Mutating a minibinder against a Paraburkholderia trypsin-like protein

The target was a trypsin-like peptidase domain-containing protein from Paraburkholderia.

Target sequence: MRSFERPEWGDRSQMNYSDFEDNLVRVNQGSGILVPAMTDEFCYVFTAKHNLSANENTITDRNGVELGKVKSDLCFPHQDRDAAVIVLKGVAPKPLLLDCQSLGRKQEITLGGFPSTRSKFVGEDATRFFDGEIKRADEYEFSIFCEEFPTQDDIMGVSGGGVFVDFGSEWILAGIEYSVEREAEENNTQLKVCRVLVFEQIIRDNALPLAIALYTFRCPRRPRQQAVYIQ

Starting binder: MRRKRKYKLPIIFKNGSEVYEGKLIVDEDDDDIEVRLEAPEGLVSLDDFEDMDLEEVKDFLENNIEGWDVEISDPEEL

Here is the predicted structure of the unmutated complex.
């Protein structure tokens, strides 16, 4: 049956492909996210460790343009978790803020990536997005559930995709999806996500330049005993 | 007097020869002060700011990040 009104193509107010879609890349047969580093010399690709090949990793943008082939000495896998940071030269990605807050249950998210079933497509047809929410969370990982849970065909290639949160006027990266956990017969399937903190650890452990993070908080209002200092 | 004000304070974070640019964006009215901080990842935790007013946050950033020189500029109205 007919759902709600859908946005028309090309309408600016209806283009939810938005601030983060241009940061989505393919990593070999999987997905990854371009993240600015605090240097002009390179950017990062955050991805799942299992997407890496032993010698060389090919990074391709959503338009099918090869951004680079990166040798293993510039690819930094996490020792224990399914996460990796790739140093990619010659690319200046759009700004993307990283979430440094602890996210919990019921936080609404969007997962974005490149399903293998869309490997022949470019542009907006190459990517797929899944809206959902966080179900379980701990310090380094969380799991998500999506209302329209990806089929096995839709999940293939999405590993390394970005999990984003709408933080008011912008989207921020909360983590990188790396696995699916399925019950054989039930709809109790969840996607597993490494938090940005895991990628921070990789960056620090390898003495690489930091990324820029967003912190949002409220301050108590200070009593105005010295009004002369205000303004 | 009821007042709403939104402003930014540019910040320079220095670690040896490396210079990073960040900012505070402050959205305040008579009742609330909401702060957005853009800074190099891992320098602070939101727990560091618990129960601090804005002046204490600025003082913390400038004086309590070991190994970093942090300079906060005057406000620019938004």
């Amino acid at each position: 049956m007919r759902s709600f009104e859908r946005p028309e193509w090309g309408d600016r107010s209806q283009m939810n492909y938005s601030d983060f879609e241009d940061n989505l890349v393919r990593v070999n047969q999987g997905s990854g996210i371009l993240v600015p580093a605090m240097t002009d010399e390179f950017c990062y690709v955050f991805t799942a460790k299992h997407n890496l090949s032993a010698n060389e990793n090919t990074i391709t943008d959503r338009n099918g343009v090869e951004l680079g082939k990166v040798k293993s000495d510039l690819c930094f896998p996490h020792q224990d978790r399914d996460a990796a940071v790739i140093v990619l030269k010659g690319v200046a990605p759009k700004p993307l803020l990283l979430d440094c807050q602890s996210l919990g249950r019921k936080q609404e998210i969007t997962l974005g990536g490149f399903p293998s079933t869309r490997s022949k497509f470019v542009g907006e047809d190459a990517t797929r997005f899944f809206d959902g929410e966080i179900k379980r969370a701990d310090e380094y990982e969380f799991s998500i559930f999506c209302e329209e849970f990806p089929t096995q065909d839709d999940i293939m290639g999405v590993s390394g995709g970005g999990v984003f949160v709408d933080f008011g006027s912008e989207w921020i990266l909360a983590g990188i999806e790396y696995s699916v956990e399925r019950e054989a017969e039930e709809n109790n399937t969840q996607l597993k996500v490494c938090r940005v903190l895991v990628f921070e650890q990789i960056i620090r452990d390898n003495a690489l330049p930091l990324a820029i993070a967003l912190y949002t908080f409220r301050c108590p209002r200070r009593p105005r005993q010295q009004a002369v200092y205000i303004q | 007097m009821r007042r709403k004000r939104k402003y930014k304070l540019p910040i320079i974070f220095k670690n040896g020869s490396e210079v990073y640019e960040g900012k505070l964006i402050v959205d305040e009215d008579d009742d609330d002060i909401e702060v957005r901080l853009e800074a190099p990842e891992g320098l602070v935790s939101l727990d560091d700011f618990e129960d601090m007013d804005l002046e204490e946050v600025k003082d913390f950033l400038e004086n309590n990040i070991e190994g970093w020189d942090v300079e906060i500029s005057d406000p620019e109205e938004l």

All structures and binding effects here came from computation, not from experiments.

Mutant 1. E38Q and P40V changed the binder's third strand. Glu38 rested on target Leu97, near the like-charged Glu170, and Pro40 lay against target Met38 and Leu210. What happened to predicted binding was that it went down. No reliable pose emerged, so the cause was unclear, but any relief of charge repulsion apparently failed to pay for the pair. The starting binder remained the working design.

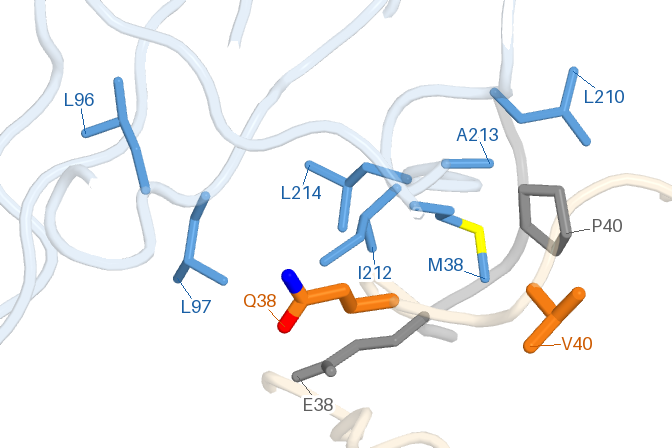
E38Q and P40V, with old side chains in gray, new ones in orange and target residues, including Met38, Leu97 and Leu210, in blue. Only one of the repeated predictions is pictured each time, with dashes for its possible hydrogen bonds; the text goes by what most predictions agree on, which may be fewer bonds.

Mutant 2. Y20L replaced a second-strand tyrosine that leaned on target Met38, and D51L replaced a loop aspartate that grazed target Pro220. With both mutations, the complex was predicted to be less stable. The binder could not be placed with confidence, leaving no contacts to show which mutation was responsible.

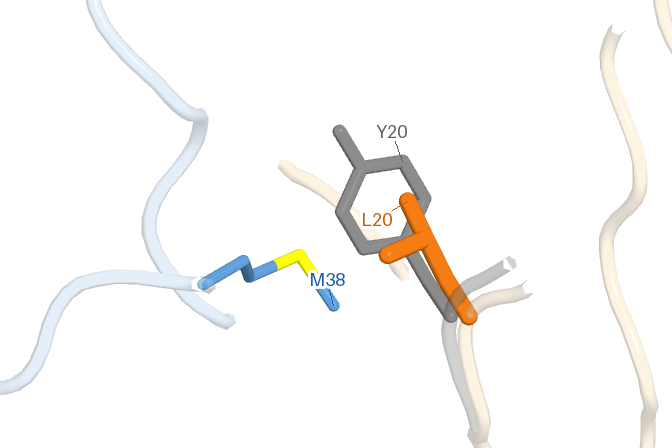
Y20L beside target Met38.

Mutant 3. D53K reversed the charge of a loop residue that formed a salt bridge with target Arg222. Our calculations indicated that it was roughly neutral toward complex formation, and it was not kept. Lys53 only brushed target Cys219, Pro220 and Arg222, while binder Arg36 picked up a contact with target Phe167. The bridge was probably worth little, as is common where water competes for the charges.

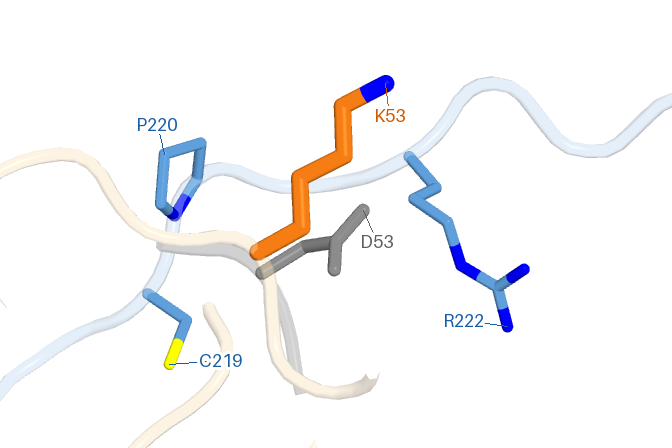
D53K with target Cys219, Pro220 and Arg222.

Mutant 4. M52L changed a loop methionine in glancing contact with target Cys219 and Pro220. What it did, basically, was leave predicted binding about as it was, so the working design stayed the same. Leu52 skimmed the same residues, which suggested a peripheral site. Elsewhere, binder Glu38 traded target Leu97 and Glu170 for Leu214, and binder Gly42 lost its hydrogen bond to target Tyr215.

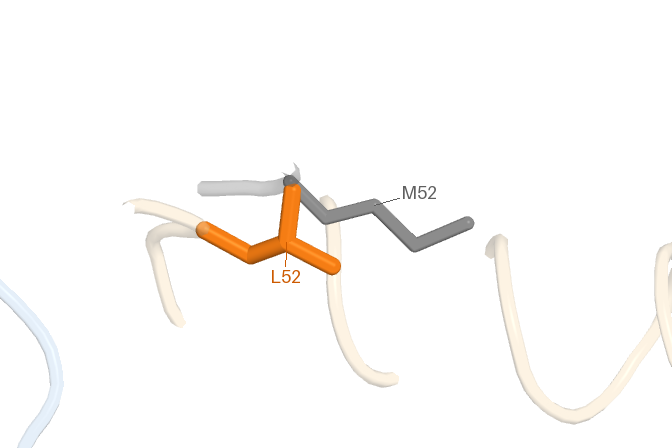
M52L, with no target residue near enough to draw.

Mutant 5. D30S altered a loop residue that just reached target Arg221. L37E altered a third-strand leucine that met target Tyr215 through both backbone hydrogen bonding and side-chain packing. Predicted binding went down sharply, and no trustworthy pose was found. Putting a charge against an aromatic surface was a plausible cause, although the two mutations were not separated.

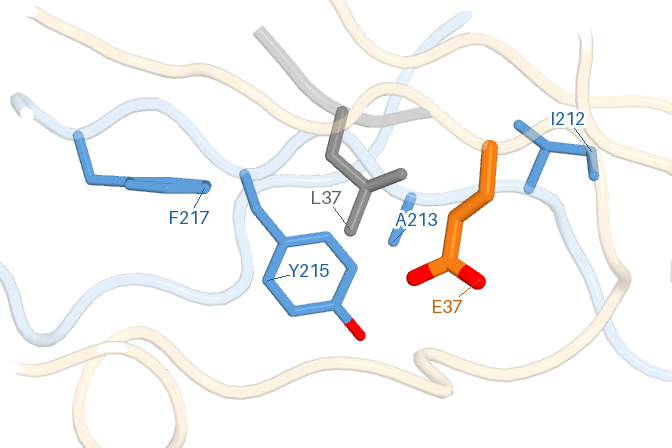
L37E laid onto the earlier design's pose, with target Ile212, Ala213, Tyr215 and Phe217.

Mutant 6. D32E lengthened a third-strand residue salt-bridged to target Arg218. E41A trimmed a loop glutamate that lay against target Glu200, Ala211 and Ala213 and bonded to the Ala211 backbone. Once the binder acquired both, the modelled complex was more stable, and this became the working design. Glu32 kept the salt bridge, while Ala41 gave up Ala213 but kept the other packing and the backbone bond. Removing a negative charge beside target Glu200 was a likely explanation, but neither mutation was tested alone.

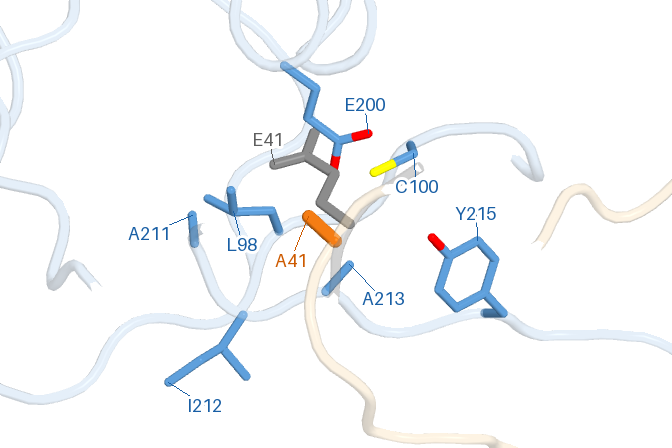
E41A among target residues including Glu200, Ala211 and Ala213.

Mutant 7. P40S put a serine in place of the proline nestled against target Met38 and Leu210. Our calculations indicated that it strongly disfavored complex formation. There was no dependable pose, but this single mutation showed that the position mattered. Serine presumably offered neither the nonpolar ring nor the backbone restraint of proline.

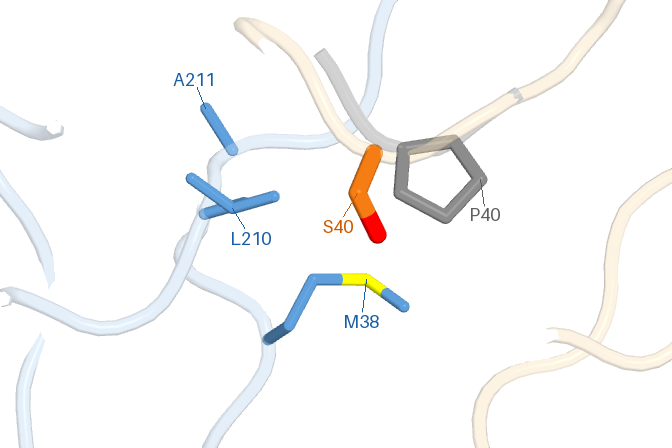
P40S with target Met38, Leu210 and Ala211.

Mutant 8. Y7E changed a first-strand tyrosine with no lasting target contact, and Y20N changed the tyrosine that now touched target Met38 and Ile212. What the pair did was reduce predicted binding. Glu7 made no steady contact either, and Asn20 retained only Met38. The cost could have arisen at the interface or within the binder's own fold, and the contacts did not settle which.

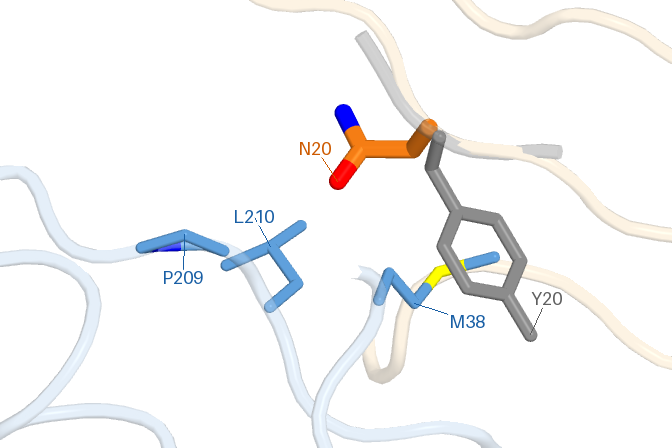
Y20N with target Met38, Pro209 and Leu210, the old binder laid onto the new pose.

Mutant 9. Y20I replaced the same tyrosine on target Met38 and Ile212, while G42Q added a side chain to a loop glycine whose backbone bonded to target Tyr215. Computed binding fell a long way. Ile20 held on to Met38 alone, Gln42 merely grazed Tyr215, and binder Ala41 stopped packing against target Ala211, although binder Glu34 gained a salt bridge to target Arg218. The loop may have needed glycine's small size or flexibility, but Y20I could have shared the blame.

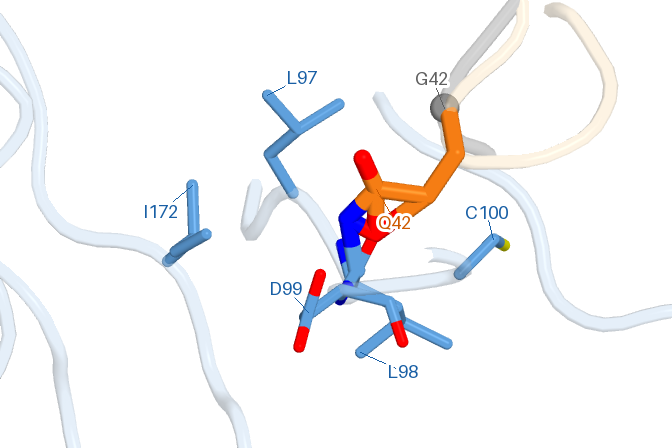
G42Q with target residues including Leu97, Leu98 and Cys100, the old binder laid onto the new pose.

Mutant 10. V35I and A39N both fell in the third strand. Val35 paired with the backbone of target Phe217 and packed against that residue, and Ala39 paired with the backbone of target Ala213. With these two mutations, the complex was expected to be far less stable. No convincing bound arrangement appeared. Extra bulk at binder position 35 or a polar amide at 39 might have upset the strand pairing.

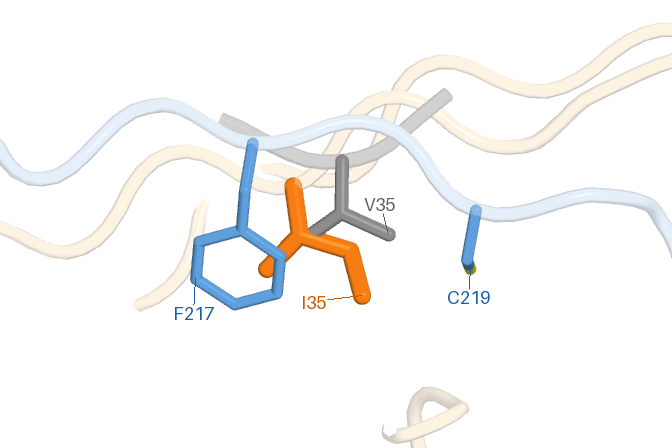
V35I beside target Phe217 and Cys219.

Mutant 11. P40R exchanged the proline on target Met38 and Leu210 for arginine, and M52G removed a side chain that lightly touched target Cys219 and Pro220. The calculations indicated that the pair heavily disfavored complex formation, and the pose was uncertain. Given P40S, losing the proline seemed enough to explain this, though glycine could also have loosened its loop.

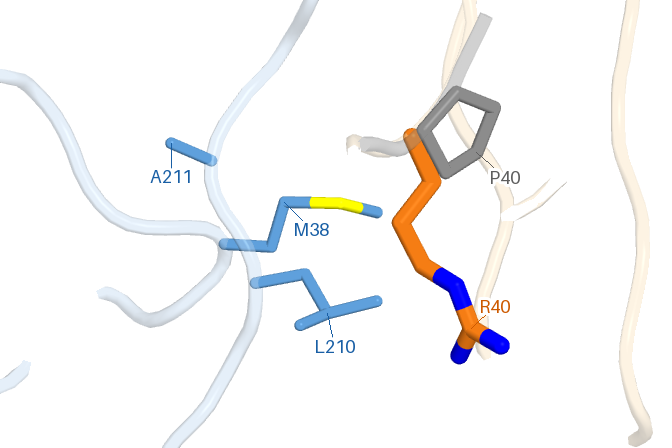
P40R with target Met38, Leu210 and Ala211.

Mutant 12. Y7K, at a position without steady target contact, was combined with P40R at the target's Met38 and Leu210 patch. What this did, basically, was cut predicted binding severely. Again the binder had no reliable placement. The mutation shared with mutant 11 was the natural suspect, since a long, charged side chain is a poor substitute for a compact nonpolar ring.

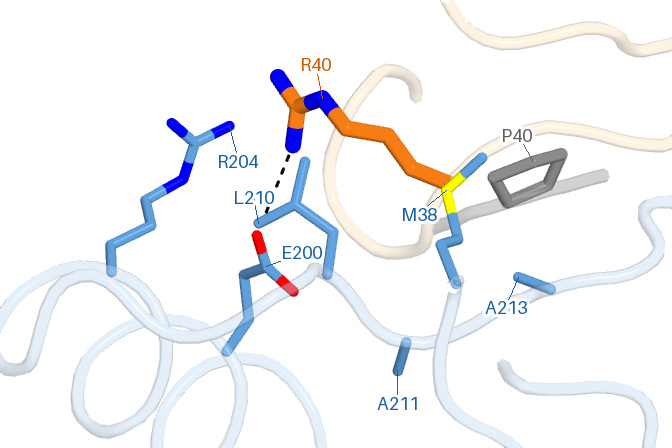
P40R among target residues including Met38, Glu200, Arg204 and Leu210.

Mutant 13. L37V shortened the leucine lying on target Tyr215, and P40L replaced the proline on target Met38 and Leu210. What happened to modelled binding was that it dropped steeply, with no well-defined pose to inspect. Both new residues were hydrophobic, so shape or backbone geometry probably mattered at one or both sites.

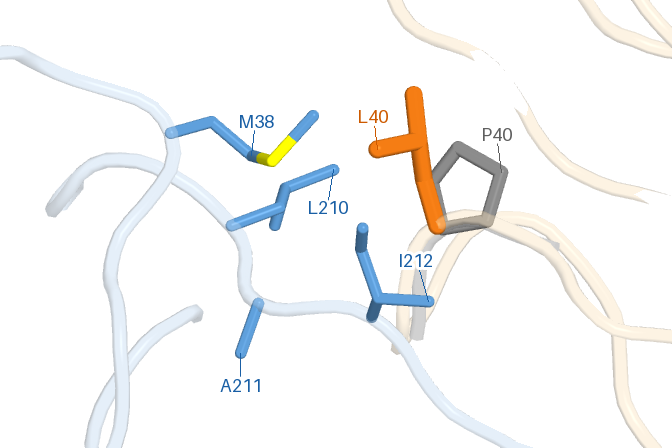
P40L with target Met38, Leu210, Ala211 and Ile212.

Mutant 14. Y20K alone replaced the tyrosine touching target Met38 and Ile212. With lysine there, the complex was predicted to be about as stable as before, and the working design kept its tyrosine. Lys20 still lay against Met38, perhaps through its long aliphatic stem, and binder Arg36 gained packing with target Thr216. Losing the ring or the Ile212 contact was therefore unlikely to be the whole story in mutants 2, 8 and 9.

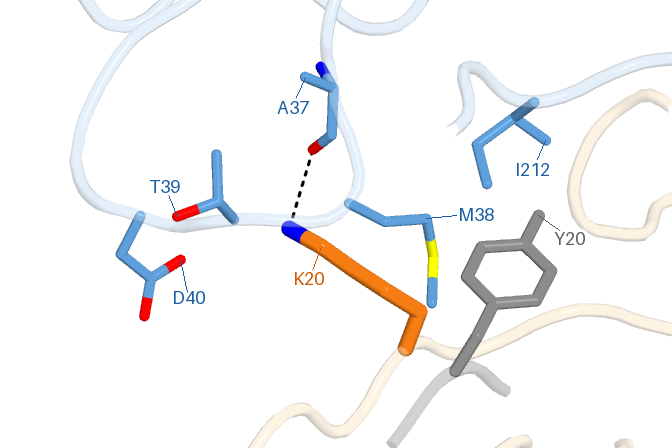
Y20K with target residues including Met38, Asp40 and Ile212.

Mutant 15. L37Q put a polar residue where leucine met target Tyr215, and F49W enlarged a loop phenylalanine resting on target Phe217. Our calculations indicated that complex formation was strongly disfavored, and they gave no credible pose. Either mutation could have spoiled the fit to this aromatic patch. Every replacement of binder Leu37 had fared badly, consistent with a need for leucine's shape, but each had come with a second mutation.

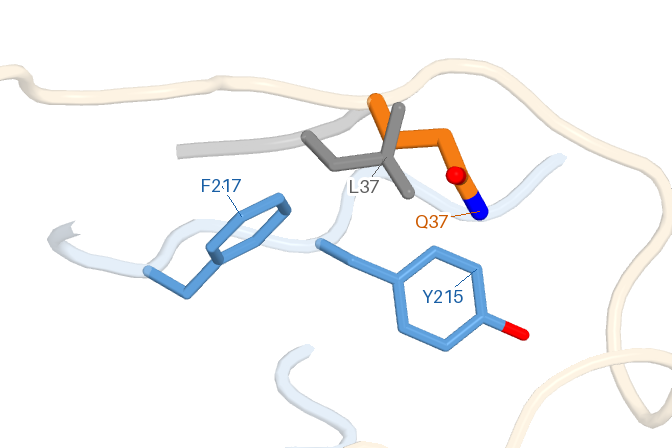
L37Q beside target Tyr215 and Phe217.

Mutant 16. A39I enlarged the third-strand alanine whose only contact was backbone pairing with target Ala213. What it did was boost predicted binding greatly, and it entered the working design. Ile39 kept the pairing and reached target Tyr215. Binder Tyr20 now packed against target Pro209 and Leu210 and hydrogen-bonded to the Leu210 backbone, while binder Gly42 lost its bond to Tyr215. Isoleucine likely filled space that alanine had left empty, and its branched side chain suits a strand.

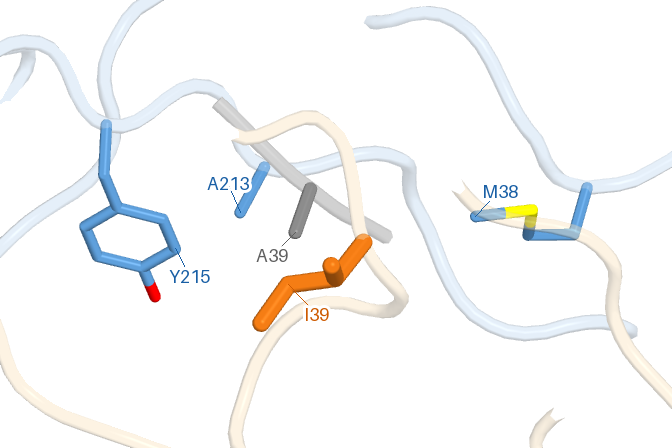
A39I with target Met38, Ala213 and Tyr215.

Mutant 17. E34D shortened a third-strand glutamate lying against target Arg218, and M52L changed the methionine that skimmed target Cys219 and Pro220. Predicted binding went up, and both mutations were carried forward. Asp34 formed a salt bridge with Arg218, binder Glu32 added packing against the same arginine, and Leu52 remained peripheral. M52L had been neutral in an earlier background, so a better-placed carboxylate was the likelier cause, though E34D was never tried alone.

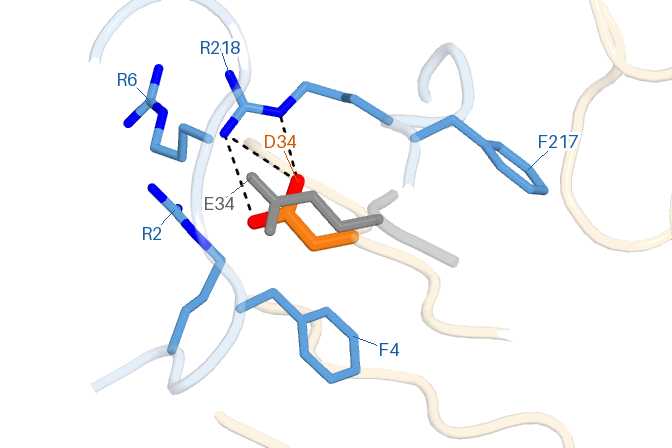
E34D with target residues including Arg6, Phe217 and Arg218.

The best design overall was mutant 17, which carried D32E, E34D, A39I, E41A and M52L and was predicted to bind far better than the starting binder.

Final binder: MRRKRKYKLPIIFKNGSEVYEGKLIVDEDDDEIDVRLEIPAGLVSLDDFEDLDLEEVKDFLENNIEGWDVEISDPEEL

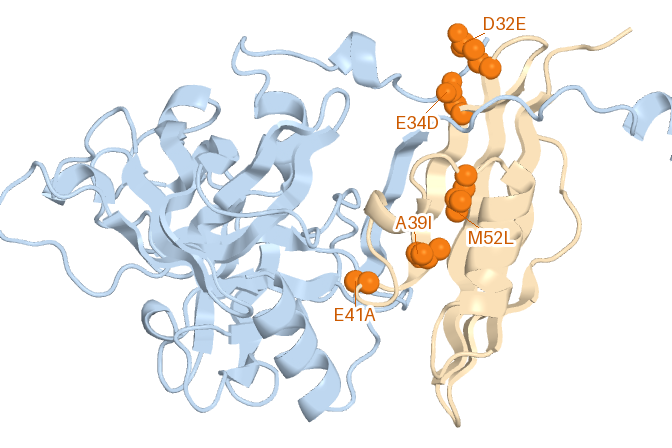
The whole final complex, with the target in pale blue, the binder in pale orange and side chains that differ from the start as orange spheres.

The predictions favored a binder strand paired backbone to backbone with the target, with binder positions 33, 35, 37 and 39 and the adjoining loop residue 41 meeting target Cys219, Phe217, Tyr215, Ala213 and Ala211. They also favored nonpolar cover over target Tyr215 and Phe217, supplied by binder Val35, Leu37 and Ile39 with help from Val44, Leu46, Phe49 and Val57. The clearest single-residue preferences were isoleucine over alanine at binder position 39, and proline at 40 against target Met38 and Leu210.

Around that core, the favored designs had acidic residues at binder positions 32 and 34 for target Arg218, and a small neutral residue at 41 beside target Glu200, although those lessons came from paired mutations. Binder positions 20, 52 and 53 each tolerated a substitution. The main thing the predictions argued against was replacing binder Pro40. With less certainty, they also argued against a polar or shorter residue at 37, a polar one at 39, and giving up the glycine at 42.